A binder for this site on microsporidian Rad52, a recombination protein, has to cover a chemically mixed surface. Strands expose hydrophobic side chains among acidic and basic ones, and neighbouring helices add more charged and polar groups. Covering the hydrophobic parts is favourable, but burying a charge costs energy unless a partner replaces the lost water.

Target sequence: MREEEPRGWKSSAFGRKRVRKISKLLSQKLGPEFISYRPGFNMSKIAYVEGWKVISLANRIFGFNGWSSEIRSISTDYEEAEDKKISLGVSCLVRVMLKDGTYREDIGFGSAENQRSKAAAYEKAKKEAATDALKRALRQFGNSLGNCCYDKNYIREVQRIHKINEKALDSNDLFRNNGGTSEESDKEGDGSFDIDYHDLSDTL

Starting binder, a 116-residue nanobody: EVQLVESGGGLVQPGRSLTLSCAASGFTLSNFILGWYRQAPGKQRELVAAIGRQRTYYADSVKGRFTISRDNAKNSIYLQMNSLRPEDTALYYCAATGLTSSDEYWGQGTQVTVSS

This is the structural model for those sequences.
Amino acid sequence: MREEEPRGWKSSAFGRKRVRKISKLLSQKLGPEFISYRPGFNMSKIAYVEGWKVISLANRIFGFNGWSSEIRSISTDYEEAEDKKISLGVSCLVRVMLKDGTYREDIGFGSAENQRSKAAAYEKAKKEAATDALKRALRQFGNSLGNCCYDKNYIREVQRIHKINEKALDSNDLFRNNGGTSEESDKEGDGSFDIDYHDLSDTL
Amino acid sequence: EVQLVESGGGLVQPGRSLTLSCAASGFTLSNFILGWYRQAPGKQRELVAAIGRQRTYYADSVKGRFTISRDNAKNSIYLQMNSLRPEDTALYYCAATGLTSSDEYWGQGTQVTVSS
Repeated sequence: MREEEPRGWKSSAFGRKRVRKISKLLSQKLGPEFISYRPGFNMSKIAYVEGWKVISLANRIFGFNGWSSEIRSISTDYEEAEDKKISLGVSCLVRVMLKDGTYREDIGFGSAENQRSKAAAYEKAKKEAATDALKRALRQFGNSLGNCCYDKNYIREVQRIHKINEKALDSNDLFRNNGGTSEESDKEGDGSFDIDYHDLSDTL
Repeated sequence: EVQLVESGGGLVQPGRSLTLSCAASGFTLSNFILGWYRQAPGKQRELVAAIGRQRTYYADSVKGRFTISRDNAKNSIYLQMNSLRPEDTALYYCAATGLTSSDEYWGQGTQVTVSS
């Protein structure tokens, strides 16, 4: 019985041209506008990509319908109570699957220390674990999804590169409650779609 | 200086066993989630096994054959690899992720080659 045989025949393979483009995009290291910093050990700073930016990059690289994620498990790793406070840690396993069946899994961790509410502690820890797992699974696909943050030479040098300024908010790009009065079609006619425009706000 | 150093890799025949070790210096492993990752030539790095304070994870491809363990007293992490197959051939990395600090450290890797 071949119950798992045909992810390929139930899924939509990427075309060969698209695979080459995705591979090229994944190999690129991120510009400084994607890198955030948080305090690390001994006054050091840890470079990372924010979760919302990683998701946005995944949509840009794979297409909005070219990938998915699944929480495979979420488990308490430790729970300790002392003096009416609780400390706990949660692990989360996430699988990221591309539409062609390729996948990567990773485990993330979240914690809450010295909390007075067990419910609040679990809420914090589970959210952290799930987000951490998702980011870790996505970065296994390549530099542009965060793998570049492990390259200390790149991190040191990328700080010296000018950020590309964010585009000012354009009220015409807003998704409005009333849906607007009309829709425009400005799609190019040959059917080839390239979502890697310079201004991503127009393509989301 | 913070460092993770892997050892124990080598060339082995299919069906044989190896134990990988990873020693930490400059920090205490007890406050970290520890993992083994591998990267075969031409492929992307993948998670093999991970261990928290009490729980373990194994990739489906190694479950039942590999065992991750930690020895906090020796500040070390291990991967026992049994029933090795050619597809286990890869560069194996250990990694540590801080429980409260989000610090993350990686070793340089140790090569495991499984061939007849």

All structures and binding effects were predicted by computer, not measured. Numbering is sequential along each chain and follows no antibody scheme. Every mutation was made in the binder, on the best design so far, called the current lead.

## Variant 1: T100R

Thr100, in the binder's CDR3 loop, rested against target Glu113. The T100R form was predicted to perform better than the starting design and became the current lead. Arg100 lay against target Tyr78 and formed salt bridges with Glu80 and Glu113, while binder Arg53 lost its own bridge to Glu80. A long cation reaching both carboxylates probably explained the gain.

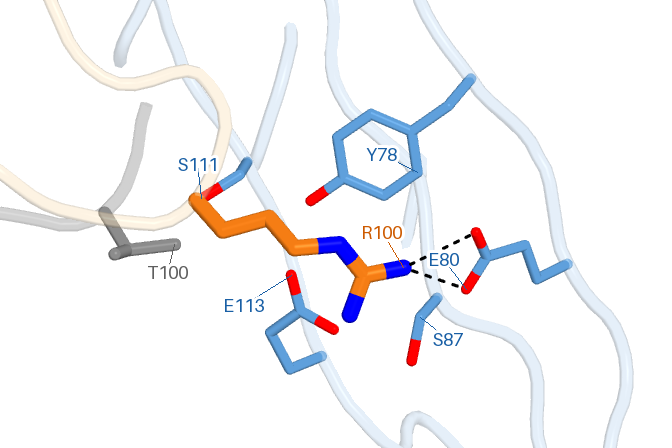
T100R, with the old side chain gray, the new one orange, and target residues including Tyr78, Glu80 and Glu113 blue. These views use one predicted model apiece and draw its polar contacts as dashes; the text goes by what most predictions agree on, which may be fewer bonds.

## Variant 2: F32Y

Phe32, in CDR1, had no persistent contact with Rad52. The model indicated that F32Y left the interface about as strong as before, and it was not kept. Tyr32 found no partner either, which fitted the neutral result.

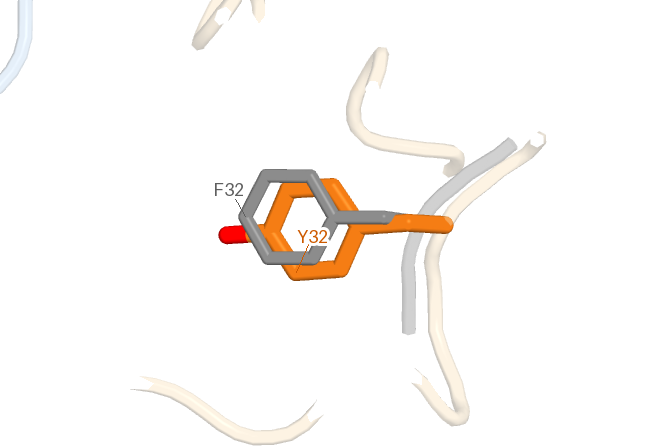
F32Y, with no target residue close enough to draw.

## Variant 3: R53W + R100L

Arg53, in CDR2, grazed target Asp77 and Tyr78, while Arg100 held the two target glutamates. Engineered into the current lead, R53W + R100L greatly loosened predicted binding. Trp53 only brushed Asp77, and Leu100 kept the Tyr78 contact without either salt bridge. Lost charge pairing was the likely cause, though neither mutation was tested alone.

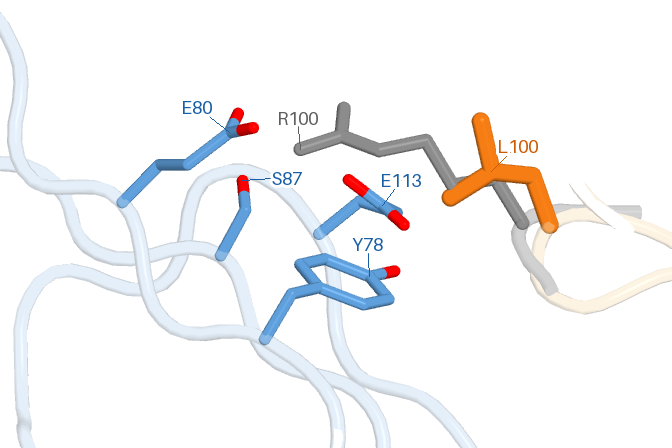
R100L beside target Tyr78, Glu80 and Glu113.

## Variant 4: Q54G + Y105I

Gln54 in CDR2 lightly touched target Thr76, as Tyr105 in CDR3 did target Phe41. Evaluating Q54G + Y105I gave a tighter predicted binder, and both mutations were carried forward. Gly54 made no lasting contact, whereas Ile105 settled against Phe41, plausibly a better hydrophobic fit. Binder Val2 and Leu47 also gained backbone hydrogen bonds to target Asn42 and Gln140, respectively.

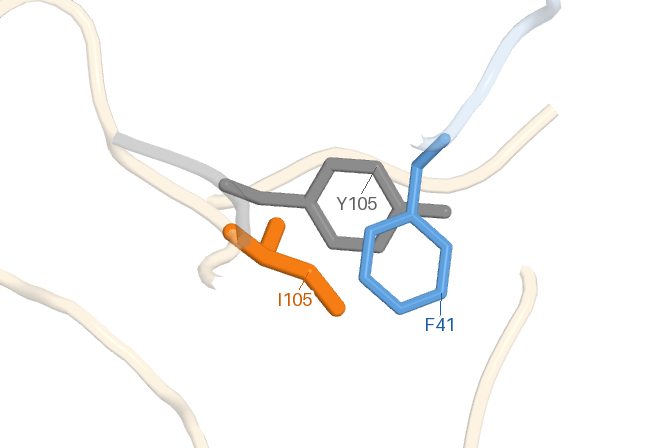
Y105I beside target Phe41.

## Variant 5: S102F

Ser102, in CDR3, sat against target Asp132, and its backbone hydrogen-bonded to target Arg136. For the S102F variant, predicted affinity declined. Phe102 instead met target Phe109, Gly110 and Glu128, while binder Ile33 and Tyr37 lost some packing. The ring's new contacts apparently did not repay those losses.

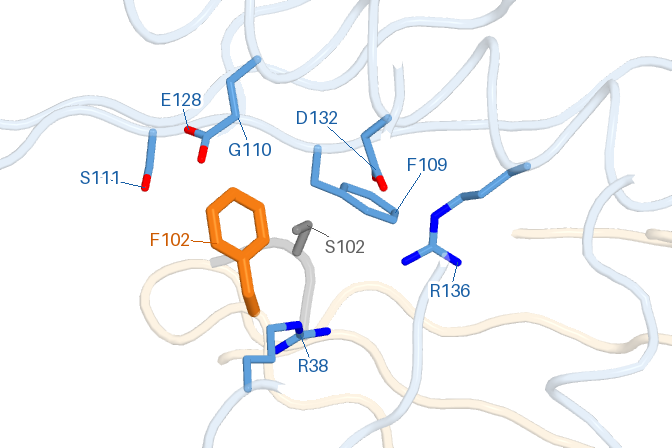
S102F among target Phe109, Gly110, Glu128, Asp132 and Arg136.

## Variant 6: R55S + D103E

Arg55 in CDR2 hydrogen-bonded to target Ser73 and Ser91, and Asp103 in CDR3 paired with target Arg38 and touched Phe41. Under R55S + D103E, the modelled interface became weaker. Ser55 had no steady partner, and Glu103 kept Phe41 but lost the salt bridge despite its unchanged charge. Either loss could have mattered.

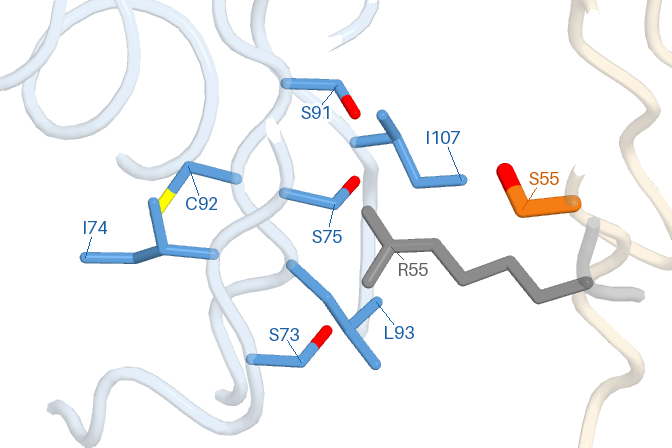
R55S near target Ser73, Ser75 and Ser91.

## Variant 7: R55D + R100L + S102Q

Arg55 engaged the two target serines, Arg100 the glutamate pair, and Ser102 target Asp132 and Arg136. The triple mutant was predicted to perform far worse than the current lead. Asp55 hydrogen-bonded to target Ser75 and Gln102 to the backbone of target Phe109, but Leu100 could form no salt bridges. The whole binder also shifted, making blame hard to assign.

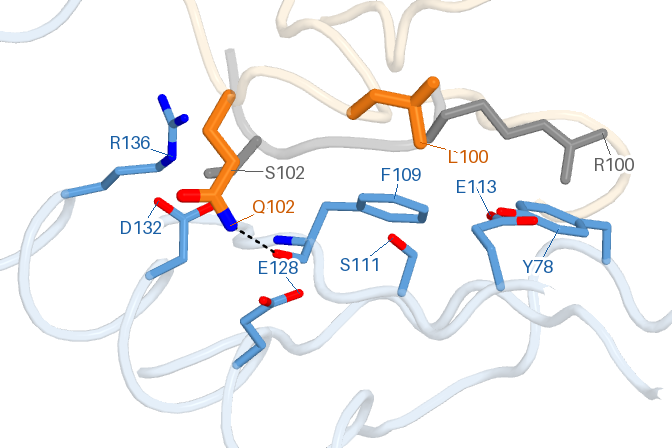
S102Q and R100L with target Tyr78, Phe109, Glu113 and Asp132.

## Variant 8: R100T

Besides its salt bridges, Arg100 hydrogen-bonded to target Tyr78 and, through its backbone, to target Ser111. According to the model, reverting it with R100T weakened the interface. Thr100 merely skimmed target Phe109 and Ser111, supporting the inference that this position needed both reach and positive charge.

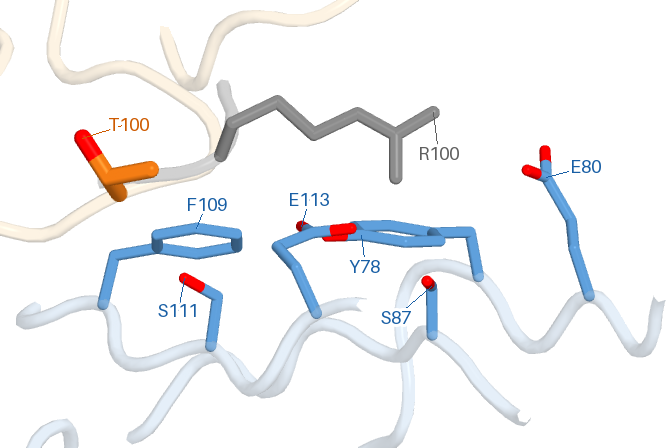
R100T near target Glu80, Phe109, Ser111 and Glu113.

## Variant 9: R55K + G98H + S102D

Arg55 bonded to the target serines, Gly98 in CDR3 grazed target Phe109, and Ser102 adjoined target Asp132. Built into the current lead, the three mutations sharply loosened predicted binding. Lys55 traded the hydrogen bonds for contact with target Ser75, and His98 found no stable partner. Asp102 formed a salt bridge with target Arg136 but lay near Asp132, where repulsion may have offset the benefit.

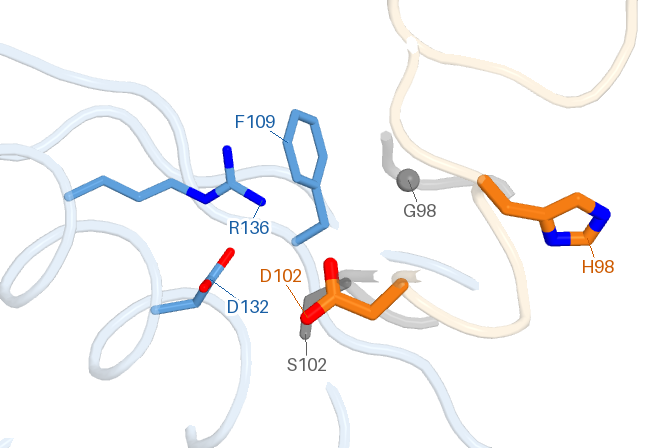
S102D and G98H with target Phe109, Asp132 and Arg136.

## Variant 10: R100Y

Arg100 spanned target Tyr78, Glu80 and Glu113. When R100Y was evaluated, the result was a much looser predicted binder. Tyr100 retained only packing with Tyr78, and nearby binder Ser102 let go of target Asp132 and Arg136. An aromatic ring seemed a poor substitute for a cation at this acidic patch.

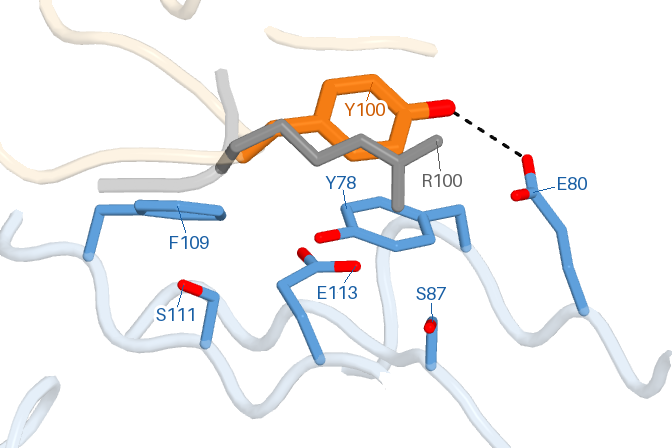
R100Y beside target Tyr78, Glu80 and Glu113.

## Variant 11: S102F + D103E

Ser102 contacted target Asp132 and Arg136, and Asp103 target Arg38 and Phe41. For S102F + D103E, computed affinity fell steeply. Phe102 leaned on target Phe109 and Gly110, Glu103 lost the Arg38 bridge, and the binder changed position. The drop exceeded that for S102F alone, suggesting that glutamate's extra methylene carried a cost here.

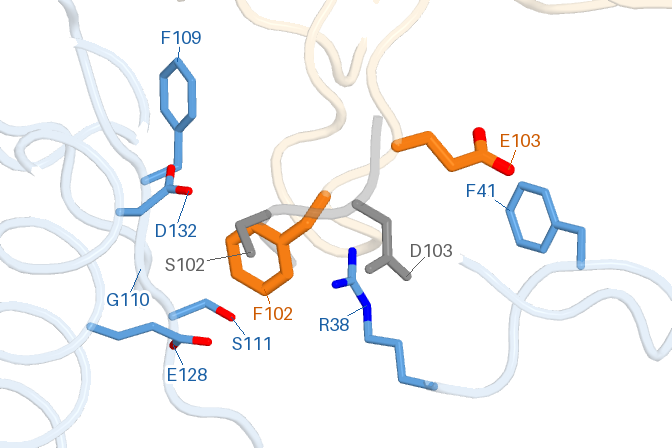
S102F and D103E with target Arg38, Phe41, Phe109 and Gly110.

## Variant 12: R100T + I105Y

Arg100 held the target's glutamate pair, and Ile105 lay against target Phe41. Under the double reversion, the predicted interface became much weaker. Thr100 made only glancing contacts, while Tyr105 still reached Phe41. Since R100T alone had cost less, isoleucine appeared preferable at position 105, although its contacts did not show why.

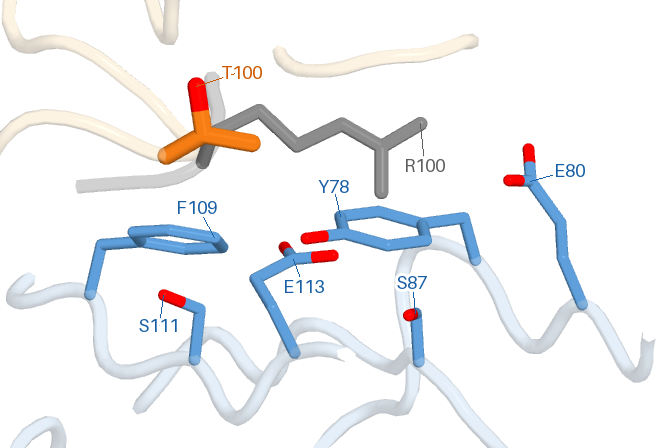
R100T with target Tyr78, Phe109, Ser111 and Glu113.

## Variant 13: G52H + Y57L + S102F

In CDR2, Gly52 had no steady contact and Tyr57 covered target Leu93, Glu105 and Ile107. Ser102 touched target Asp132 and Arg136. The G52H + Y57L + S102F form was predicted to outperform the current lead and replaced it.

His52 nestled against target Asp77 with a hydrogen bond, and Leu57 kept tyrosine's neighbours while adding target Asp106. Phe102 made no lasting contact and had been unfavourable alone, so the gain probably came from CDR2.

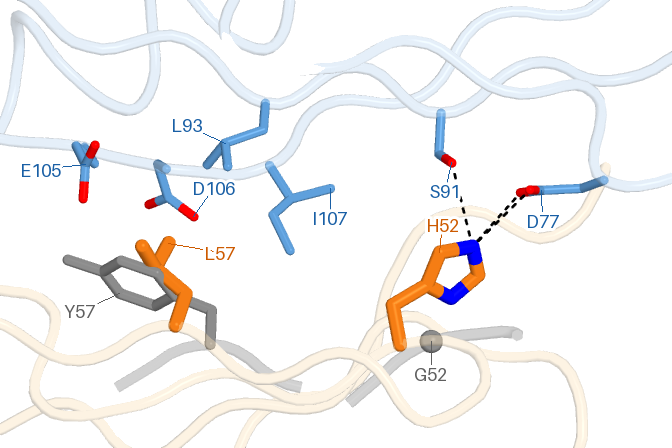
Y57L and G52H with target Asp77, Leu93, Glu105, Asp106 and Ile107.

## Variant 14: L57Y

Leu57 contacted target Leu93, Glu105, Asp106 and Ile107. The model indicated that L57Y weakened the interface. Tyr57 gained a hydrogen bond to Glu105 but lost contact with Asp106. This reversion isolated a benefit of leucine, perhaps because its compact, branched shape fitted the strand surface better.

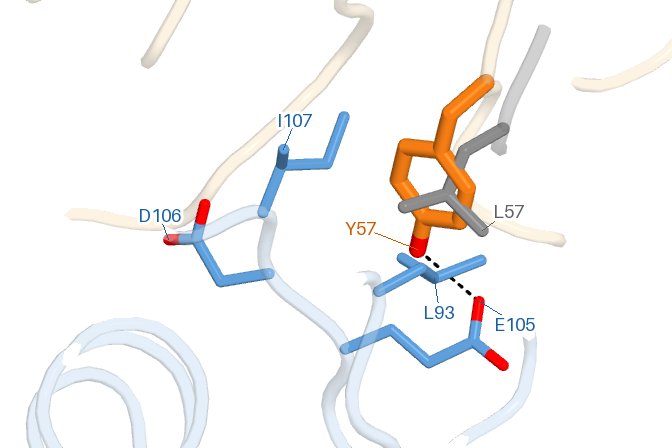
L57Y over target Leu93, Glu105, Asp106 and Ile107.

## Variant 15: I33Y + R100Y + D103W

Ile33 in CDR1 lay on target Ile107 and Phe109, Arg100 bridged the glutamates, and Asp103 now touched target Ile46. Introduced together, these mutations greatly loosened predicted binding. Tyr33 kept only Phe109, Tyr100 had no stable contact, and Trp103 moved to target Phe41. Losing arginine probably contributed, leaving the other two effects unresolved.

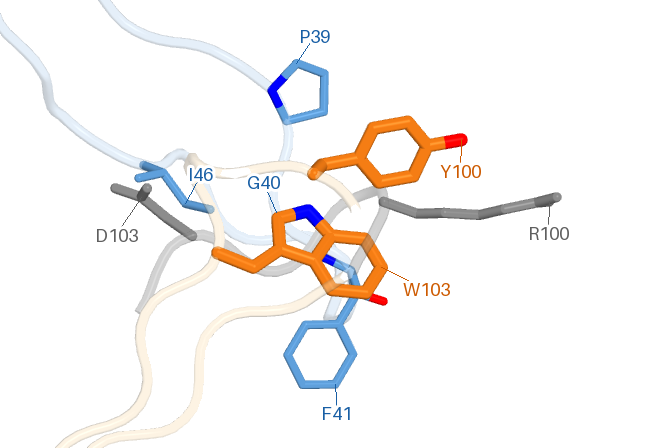
R100Y and D103W, with the old binder overlaid on the new pose, and target Pro39, Gly40, Phe41 and Ile46.

## Variant 16: L57D + T97W

Leu57 covered the patch around target Leu93 and Ile107, and Thr97 in CDR3 hydrogen-bonded to target Arg136. Evaluation of L57D + T97W yielded a far looser predicted binder. Asp57 touched only Ile107, and Trp97 met Arg136 without the hydrogen bond. A carboxylate likely suited this hydrophobic, acid-edged patch poorly, though either mutation could have been responsible.

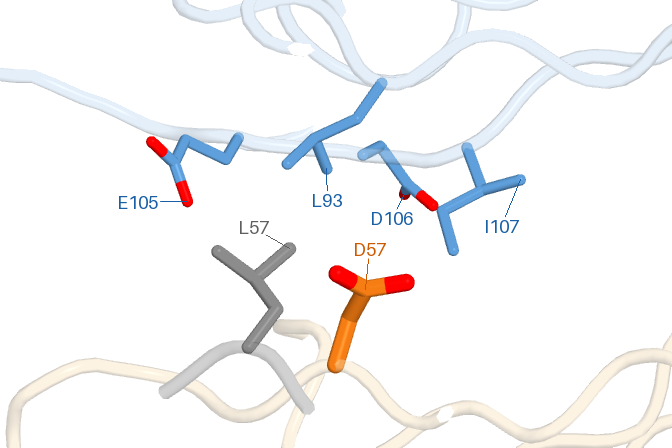
L57D over target Leu93, Glu105, Asp106 and Ile107.

## Variant 17: G98W + E104Q

Gly98 brushed target Phe109, while Glu104 in CDR3 formed salt bridges with target Arg136 and Arg139. For G98W + E104Q, predicted affinity dropped sharply. Trp98 reached target Phe41, Gln104 made just a hydrogen bond to Arg136, and binder Thr97 lost its hold on that arginine. Lost charge, a loop distorted by tryptophan, or both could have caused the decline.

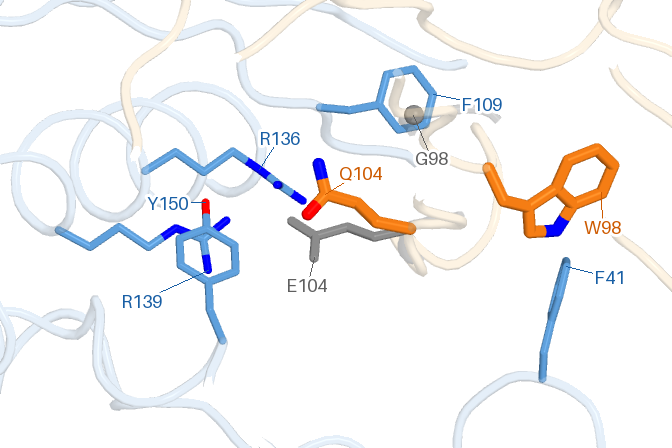
E104Q and G98W with target Phe41, Phe109, Arg136 and Arg139.

## The final design and what the site favours

The best design was variant 13, predicted to bind far better than the start. It carried G52H + Q54G + Y57L + T100R + S102F + Y105I, and its interface was modelled with confidence.

Final sequence: EVQLVESGGGLVQPGRSLTLSCAASGFTLSNFILGWYRQAPGKQRELVAAIHRGRTLYADSVKGRFTISRDNAKNSIYLQMNSLRPEDTALYYCAATGLRSFDEIWGQGTQVTVSS

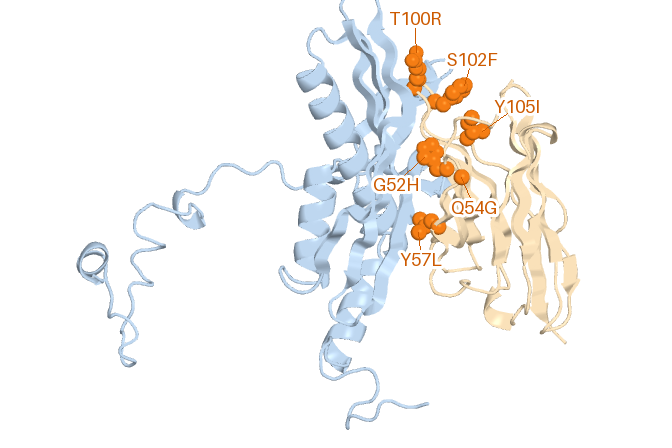
The final complex, with the target pale blue, the binder pale orange, and side chains that differ from the start as orange spheres.

The predictions most clearly favoured a long cation, arginine, at binder position 100 to reach target Glu80 and Glu113, and a compact hydrophobic residue, leucine, at position 57 over target Leu93 and Ile107. Less direct evidence supported isoleucine at 105 and a hydrogen-bonding histidine at 52 facing target Asp77. Combined mutations also argued for keeping acidic Glu104 opposite target Arg136 and Arg139, with small, polar Thr97 alongside.

Binder Ile33 covered target Ile107 and Phe109, and the framework contributed too, with Tyr37 bonding to target Asp106 and Trp106 resting on target Tyr150. None of these positions was tested alone.

The predictions disfavoured neutral replacements for Arg100, and Phe102 showed no benefit of its own despite surviving. Combinations that put acids at binder positions 57 or 102, near target carboxylates, or bulky rings at 97 or 98 also fared badly. Overall, they favoured a binder that met each charged pair with an opposite charge and covered the hydrophobic surface with modestly sized aliphatic side chains.